Researcher: How can a helical minibinder cover a patch of leucine, isoleucine and methionine while satisfying the charged and polar groups around it? That is the problem posed by this extracellular endo-alpha-(1->5)-L-arabinanase C-terminal domain-containing protein from the Chryseobacterium group.

The target sequence is: MYFLNDEKISCSCLFFHLSIFSFSQITSSQIIGNWKVVKILNEIGNQDLANGFESAIFKFDNNFDFTLKSSNDNPLFSKIESMTKNTKWKIDSLKNKIRIGTKKDNYSTIFIEVEQKNERVIFHLIESDIKLEMMKL

The starting binder is: EEEEEEEEERRRRRRRRRRIVERIIEILMVIFDIAMELTSNDDDRRALYRAFYVFVLAAIKLARRRAR

Folding the sequences together gives this model.
Amino acid sequence: MYFLNDEKISCSCLFFHLSIFSFSQITSSQIIGNWKVVKILNEIGNQDLANGFESAIFKFDNNFDFTLKSSNDNPLFSKIESMTKNTKWKIDSLKNKIRIGTKKDNYSTIFIEVEQKNERVIFHLIESDIKLEMMKL
Amino acid sequence: EEEEEEEEERRRRRRRRRRIVERIIEILMVIFDIAMELTSNDDDRRALYRAFYVFVLAAIKLARRRAR
């Protein structure tokens, strides 16, 4: 009886672990497209940045071109949009991060950790610690 | 009464610090706009915009630590 309980618990943990691992990997086909920010999940600490991200679209082209655009006409956020001009995207070797940049800067302009929780997709912008709930258009 | 005065003074300091941070960001925008006029290629401009963003984030983080 005790061994059967231990084996059942171990199998359940292994199955759960495999399910988590499966959900944490991302592919290019999952990322390609336009992603709209639905909600900012944590406090940004500046209203102009928050306003920009609230109306932002992250575009990942099938040619690996990246663009960030917001419908908020905001001088502060406009500089962030300009930072991403003429950048590319690629999936990191860890398969749960997107690197944005150029070959010259080793794709270091923006790092996005992608999380999926309960069918929600979250982009975690590593440098700023900004967490965004996303919806693929 | 003295607790109310201390709490109000803390609120005034937080508001003042927030305004200082906003002023710093405005100054940063001017400085980096000028620096952009001095650059001629996309890689240098991108690096300047990234540096600008890093300074903005640093100012915000500093203000949040002090407010705690």

Modeller: All structures and binding outcomes here are model predictions, not measurements. Each trial makes substitutions in the template, the best binder so far. Initially, the binder's first helix meets target P75, L76 and K79, while its second runs from target K104 past M83 to E43.

Researcher: Trial 1 makes D33N, D42Y, F52Y and R64M. D33 forms a salt bridge with target K79, D42 grazes N86, F52 rests on L76 and K79, and R64 hydrogen-bonds to the E43 backbone. What happens?

Modeller: The set is predicted to diminish binding sharply, leaving no reliable pose. Losing the salt bridge or bringing a hydroxyl near target L76 could contribute, but neither is isolated.

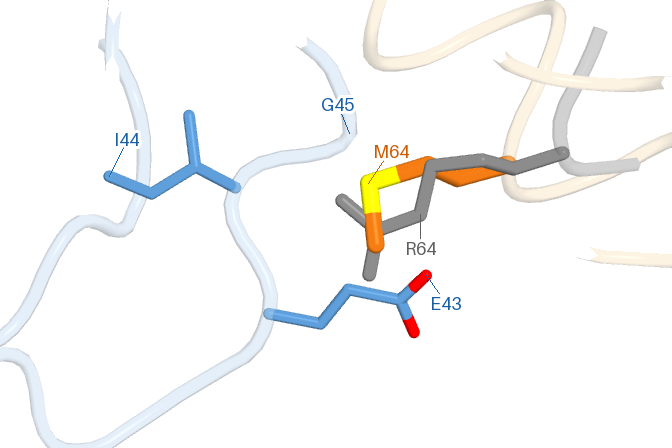
R64M near target E43, I44 and G45, with the old side chain gray, the new one orange and target residues blue. Dashes in these pictures mark polar contacts in a single prediction; only those that persist from model to model count as bonds in the text.

Researcher: Trial 2 makes R50A and I60V. R50 touches target M83 and bonds to the S108 backbone; I60 lies against G45 and N46.

Modeller: Together they are predicted to boost binding, and become the template. A50 has no steady contact, and V60 keeps target G45. Binder I25 now reaches target N46, R46 bonds to the M83 backbone, and K61 meets S128. Smaller side chains may let the helices settle differently.

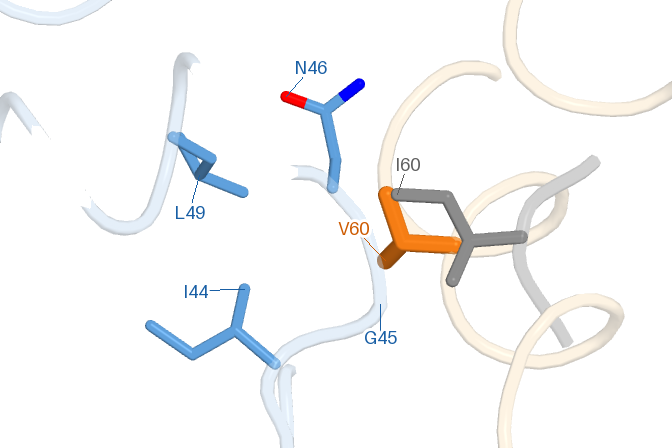
I60V beside target I44, G45, N46 and L49.

Researcher: What about trial 3, with I25L, D43E, Y49H and Y53I? I25 touches target N46 and L76, D43 pairs with K104, Y49 covers K79, S82 and M83, and Y53 covers I80 and M83.

Modeller: This is predicted to destabilize the complex severely, and no dependable pose emerges. Shrinking both tyrosines may uncover the hydrophobic patch, although the other substitutions could also matter.

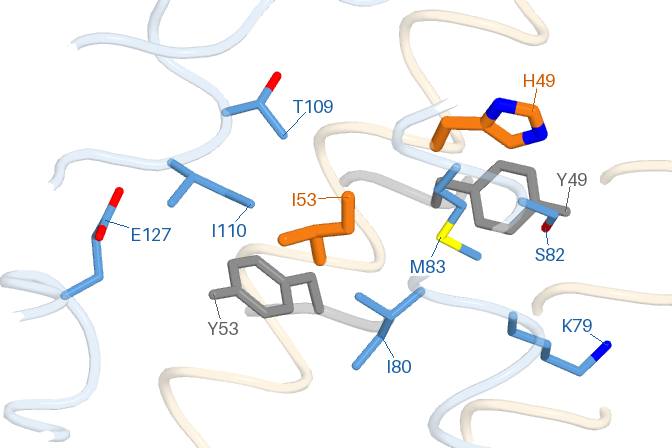
Y53I and Y49H around target K79, I80, S82, M83 and I110.

Researcher: Trial 4 is L57M alone. L57 sits against target E127 and S128.

Modeller: It is predicted to stabilize the complex and is carried forward. M57 keeps those neighbours and adds target L49, probably because its unbranched chain reaches farther. Binder Y53 gains target E127, while V60 loses G45 and K61 loses a bond to the E127 backbone.

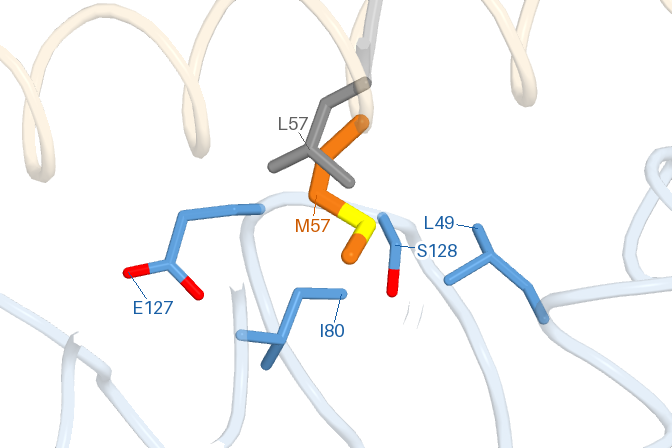
L57M among target L49, I80, E127 and S128.

Researcher: Trial 5 combines I25L, F52Y, Y53F and V56L. All but Y53 touch target L76; Y53 meets I80, M83, I110 and E127.

Modeller: Conservative as they look, they are predicted to be very harmful. The pose becomes uncertain. Reshaping several side chains around target L76 may spoil a close fit.

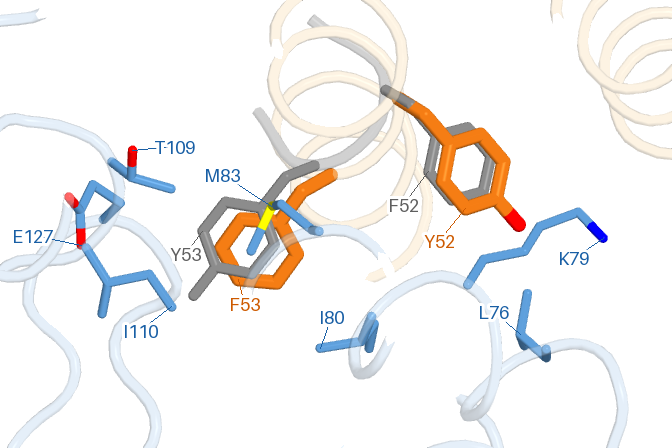
Y53F and F52Y near target L76, K79, I80, M83 and I110.

Researcher: In trial 6, R18L replaces an arginine that forms a salt bridge with target E43. How does it fare?

Modeller: It is predicted to be harmless, with no advantage, so the template stays. L18 leans on target G45, perhaps offsetting the lost charge pair.

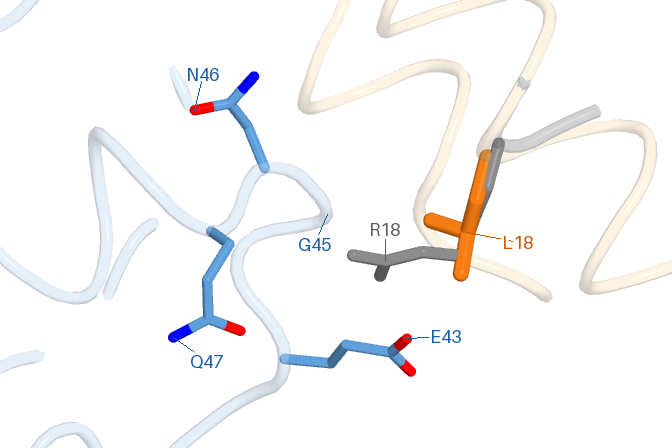
R18L beside target E43, G45, N46 and Q47.

Researcher: Trial 7 makes R18V and R46Y. R18 pairs with target E43; R46 touches T102 and bonds to the M83 backbone.

Modeller: Binding is predicted to stay about level, and neither is kept. V18 only brushes target G45. Y46 lies on target T87, T102 and T109 and hydrogen-bonds to T109. Gains and losses may cancel.

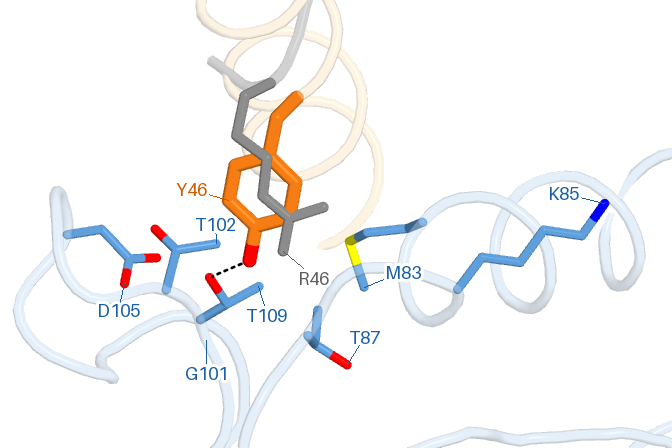
R46Y near target M83, T87, T102 and T109.

Researcher: Trial 8 tries I25M and Y53M. I25 contacts target N46 and L76, while Y53 spans I80, M83, I110 and E127.

Modeller: The pair is predicted to diminish binding greatly, without a trustworthy pose. Flexible methionines may be poor replacements for a branched side chain and a flat ring.

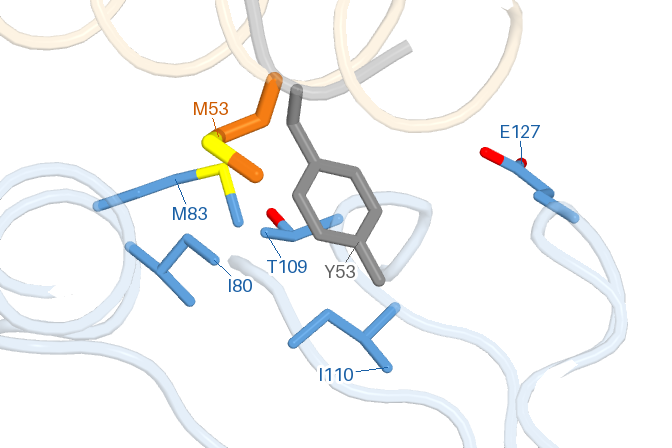
Y53M facing target I80, M83, I110 and E127.

Researcher: And trial 9, with I25F and F52H? Both original residues touch target L76, with I25 also on N46 and F52 on K79.

Modeller: These are predicted to destabilize the complex badly, with no credible placement. Phenylalanine may crowd target L76, or histidine may be too polar there.

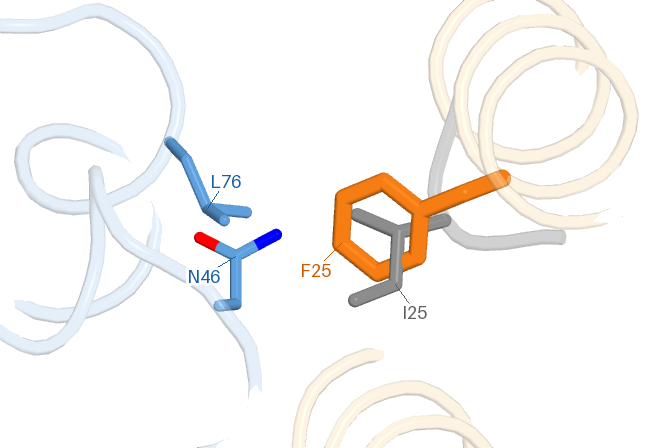
I25F next to target N46 and L76.

Researcher: Trial 10 brings E22N, R46Y, A50R and R68N. E22 and R68 lack steady contacts, A50 grazes target M83, and R46 meets T102 and the M83 backbone.

Modeller: The combination is predicted to be helpful and becomes the template. N22 hydrogen-bonds to target N46. Y46 rests on target T87 and T102 and bonds to D105 and T109. The restored R50 forms a salt bridge with target D105 and bonds to S108 and T109; N68 stays free. Tyrosine and arginine may cooperate on this polar edge, though their shares are unresolved.

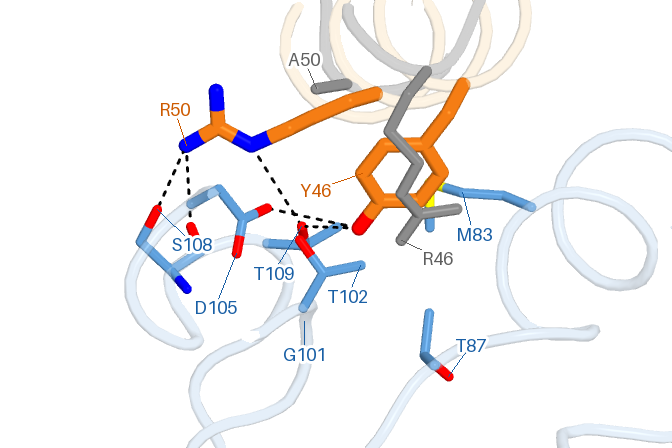
R46Y and A50R around target T87, T102, D105, S108 and T109.

Researcher: Trial 11 makes A51G, V54K, L62W and R64N. Only R64 has steady contacts, bonding to the target's E43 and S128 backbones and touching D129.

Modeller: This set is predicted to boost binding and is adopted. K54 pairs with target E127 and bonds to the S108 and T109 backbones, while N64 bonds to those of E43 and I44. G51 and W62 make no steady contact. Binder N22 gains target G45, but I25 loses N46, Y46 loses D105 and V56 loses L76. The lysine's new partners plausibly outweigh the losses.

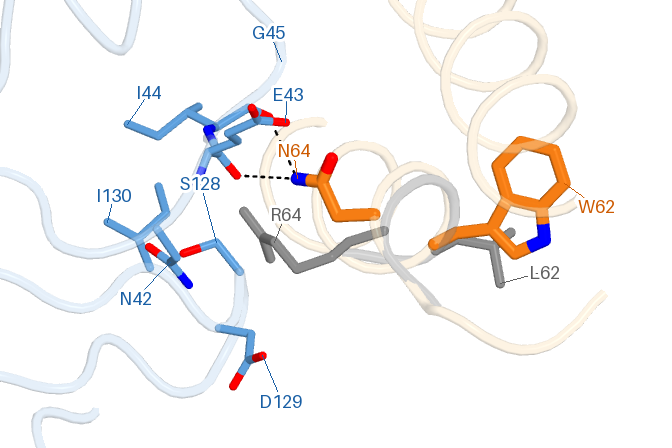
R64N and L62W, with target E43, I44, S128 and D129 among the residues drawn.

Researcher: Trial 12 tests R18V alone. R18 now lies against target G45 as well as pairing with E43.

Modeller: It is predicted to be harmless but no better, and is not kept. V18 touches target G45, while binder R14 takes over the E43 salt bridge, which may compensate.

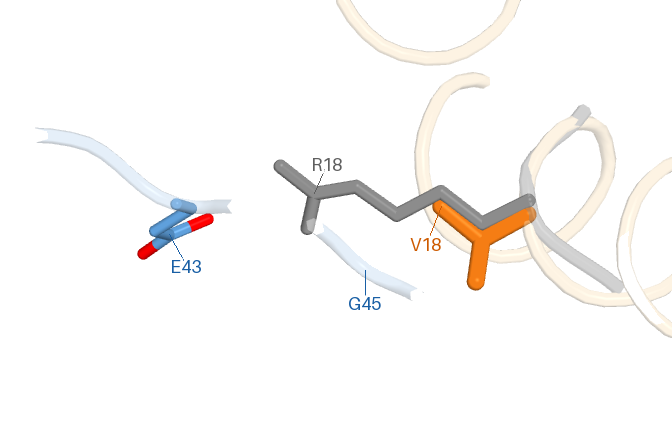
R18V near target E43 and G45.

Researcher: Trial 13 combines R18L, Y46A, Y53F and M57L. R18 meets target E43 and G45; Y46 meets T87, T102 and T109; Y53 meets I80, M83, I110 and E127; M57 meets L49, F53, E127 and S128.

Modeller: They are predicted to diminish binding, so the template stands. L18 keeps target G45, A46 loses its contacts, F53 loses E127, and L57 retains only S128. Binder R50 also loses hydrogen bonds. Since R18L alone was neutral earlier, the thinner second-helix interface is the likelier cause.

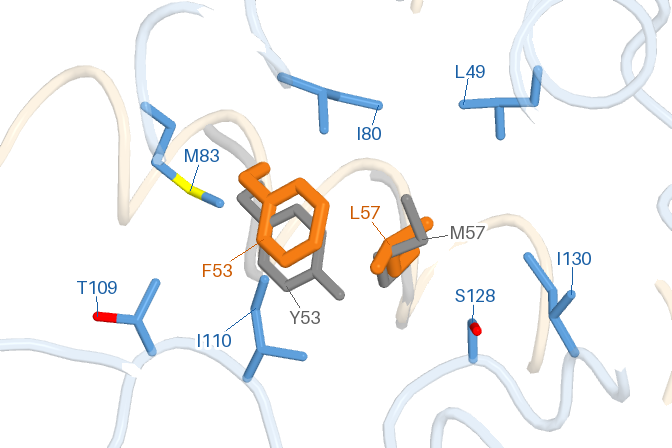
Y53F and M57L near target L49, I80, M83, I110 and S128.

Researcher: Trial 14 makes Y49F, F52M, M57D and V60I. Y49 covers target K79, S82 and M83; F52 covers L76 and K79; M57 spans L49, F53, E127 and S128; V60 touches I44.

Modeller: Overall they are predicted to be neutral, and none is retained. F49 keeps its neighbours, M52 loses target L76, and D57 puts a negative charge near E127. I60 adds target L49, and binder Y46 gains M83 and D105. Those gains may compensate, but the contacts don't fully explain the tolerance.

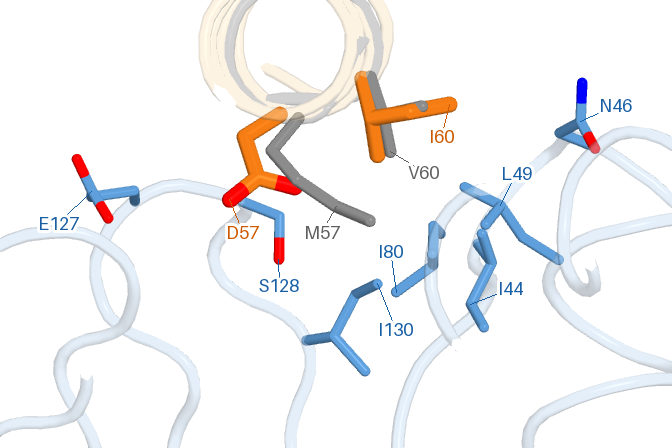
M57D and V60I around target I44, L49, E127 and S128.

Researcher: Trial 15 makes R16E and A58G. R16 has no steady partner, and A58 skims target E127.

Modeller: Little change in binding is predicted, so the template remains. E16 stays free and G58 still skims target E127, suggesting that both positions are peripheral.

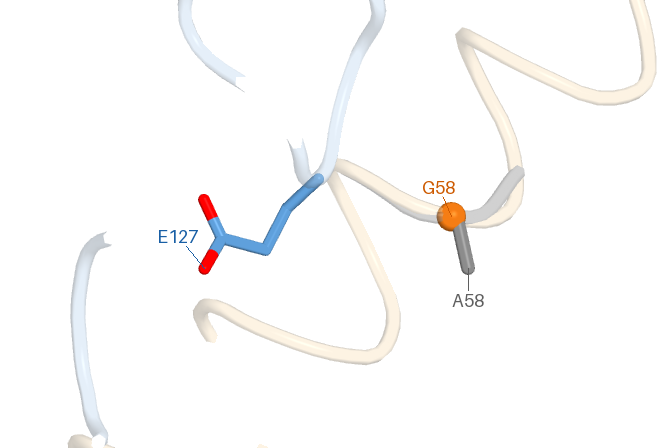
A58G beside target E127.

Researcher: Trial 16 makes M36L and R45Q, where neither original residue steadily contacts the target.

Modeller: They are predicted to be harmless, without benefit, and are not kept. Neither new side chain engages the target, and a regained bond from binder Y46 to target D105 apparently matters little.

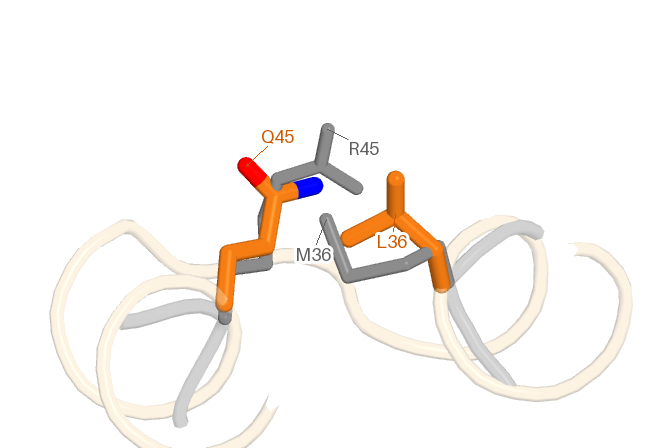
M36L and R45Q, with no target residue close enough to draw.

Researcher: Which design is best overall?

Modeller: The template from trial 11, which is predicted to bind far better than the start, with a confidently modelled interface.

Its sequence is: EEEEEEEEERRRRRRRRRRIVNRIIEILMVIFDIAMELTSNDDDRYALYRGFYKFVMAAVKWANRRAN

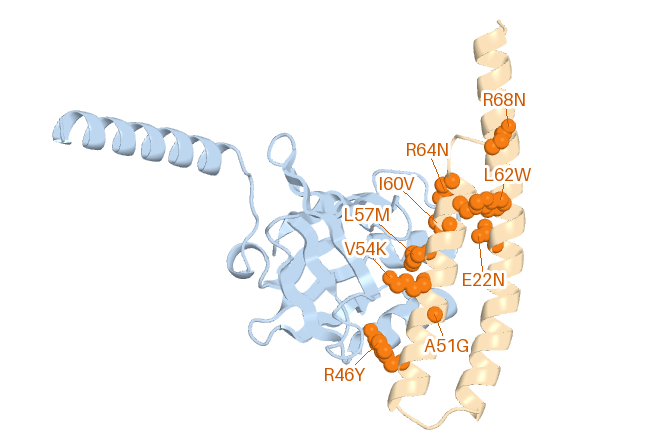
The whole final complex, with the target pale blue, the binder pale orange and side chains differing from the start as orange spheres.

Researcher: What does this target want from a binder?

Modeller: The predictions favor a hydrophobic centre, with binder I25, M29 and F52 against target L76, and aromatic rings at binder 49 and 53 over target M83. Methionine at binder 57 reaches target L49 and outperforms leucine.

Around that centre, they favor complementary charges and hydrogen bonds. Binder D33 and D43 pair with target K79 and K104, and binder R50 and K54 with target D105 and E127. Binder Y46 bonds to target T109, while N22 and N64 address the target's loop from E43 to N46. Binder position 18 tolerates leucine or valine.

The predictions argue against stripping back binder 46, 53 and 57 together, or reshaping several central residues at once. Every set that replaces I25, or puts a more polar ring at 52, loses its reliable pose, although none isolates those substitutions.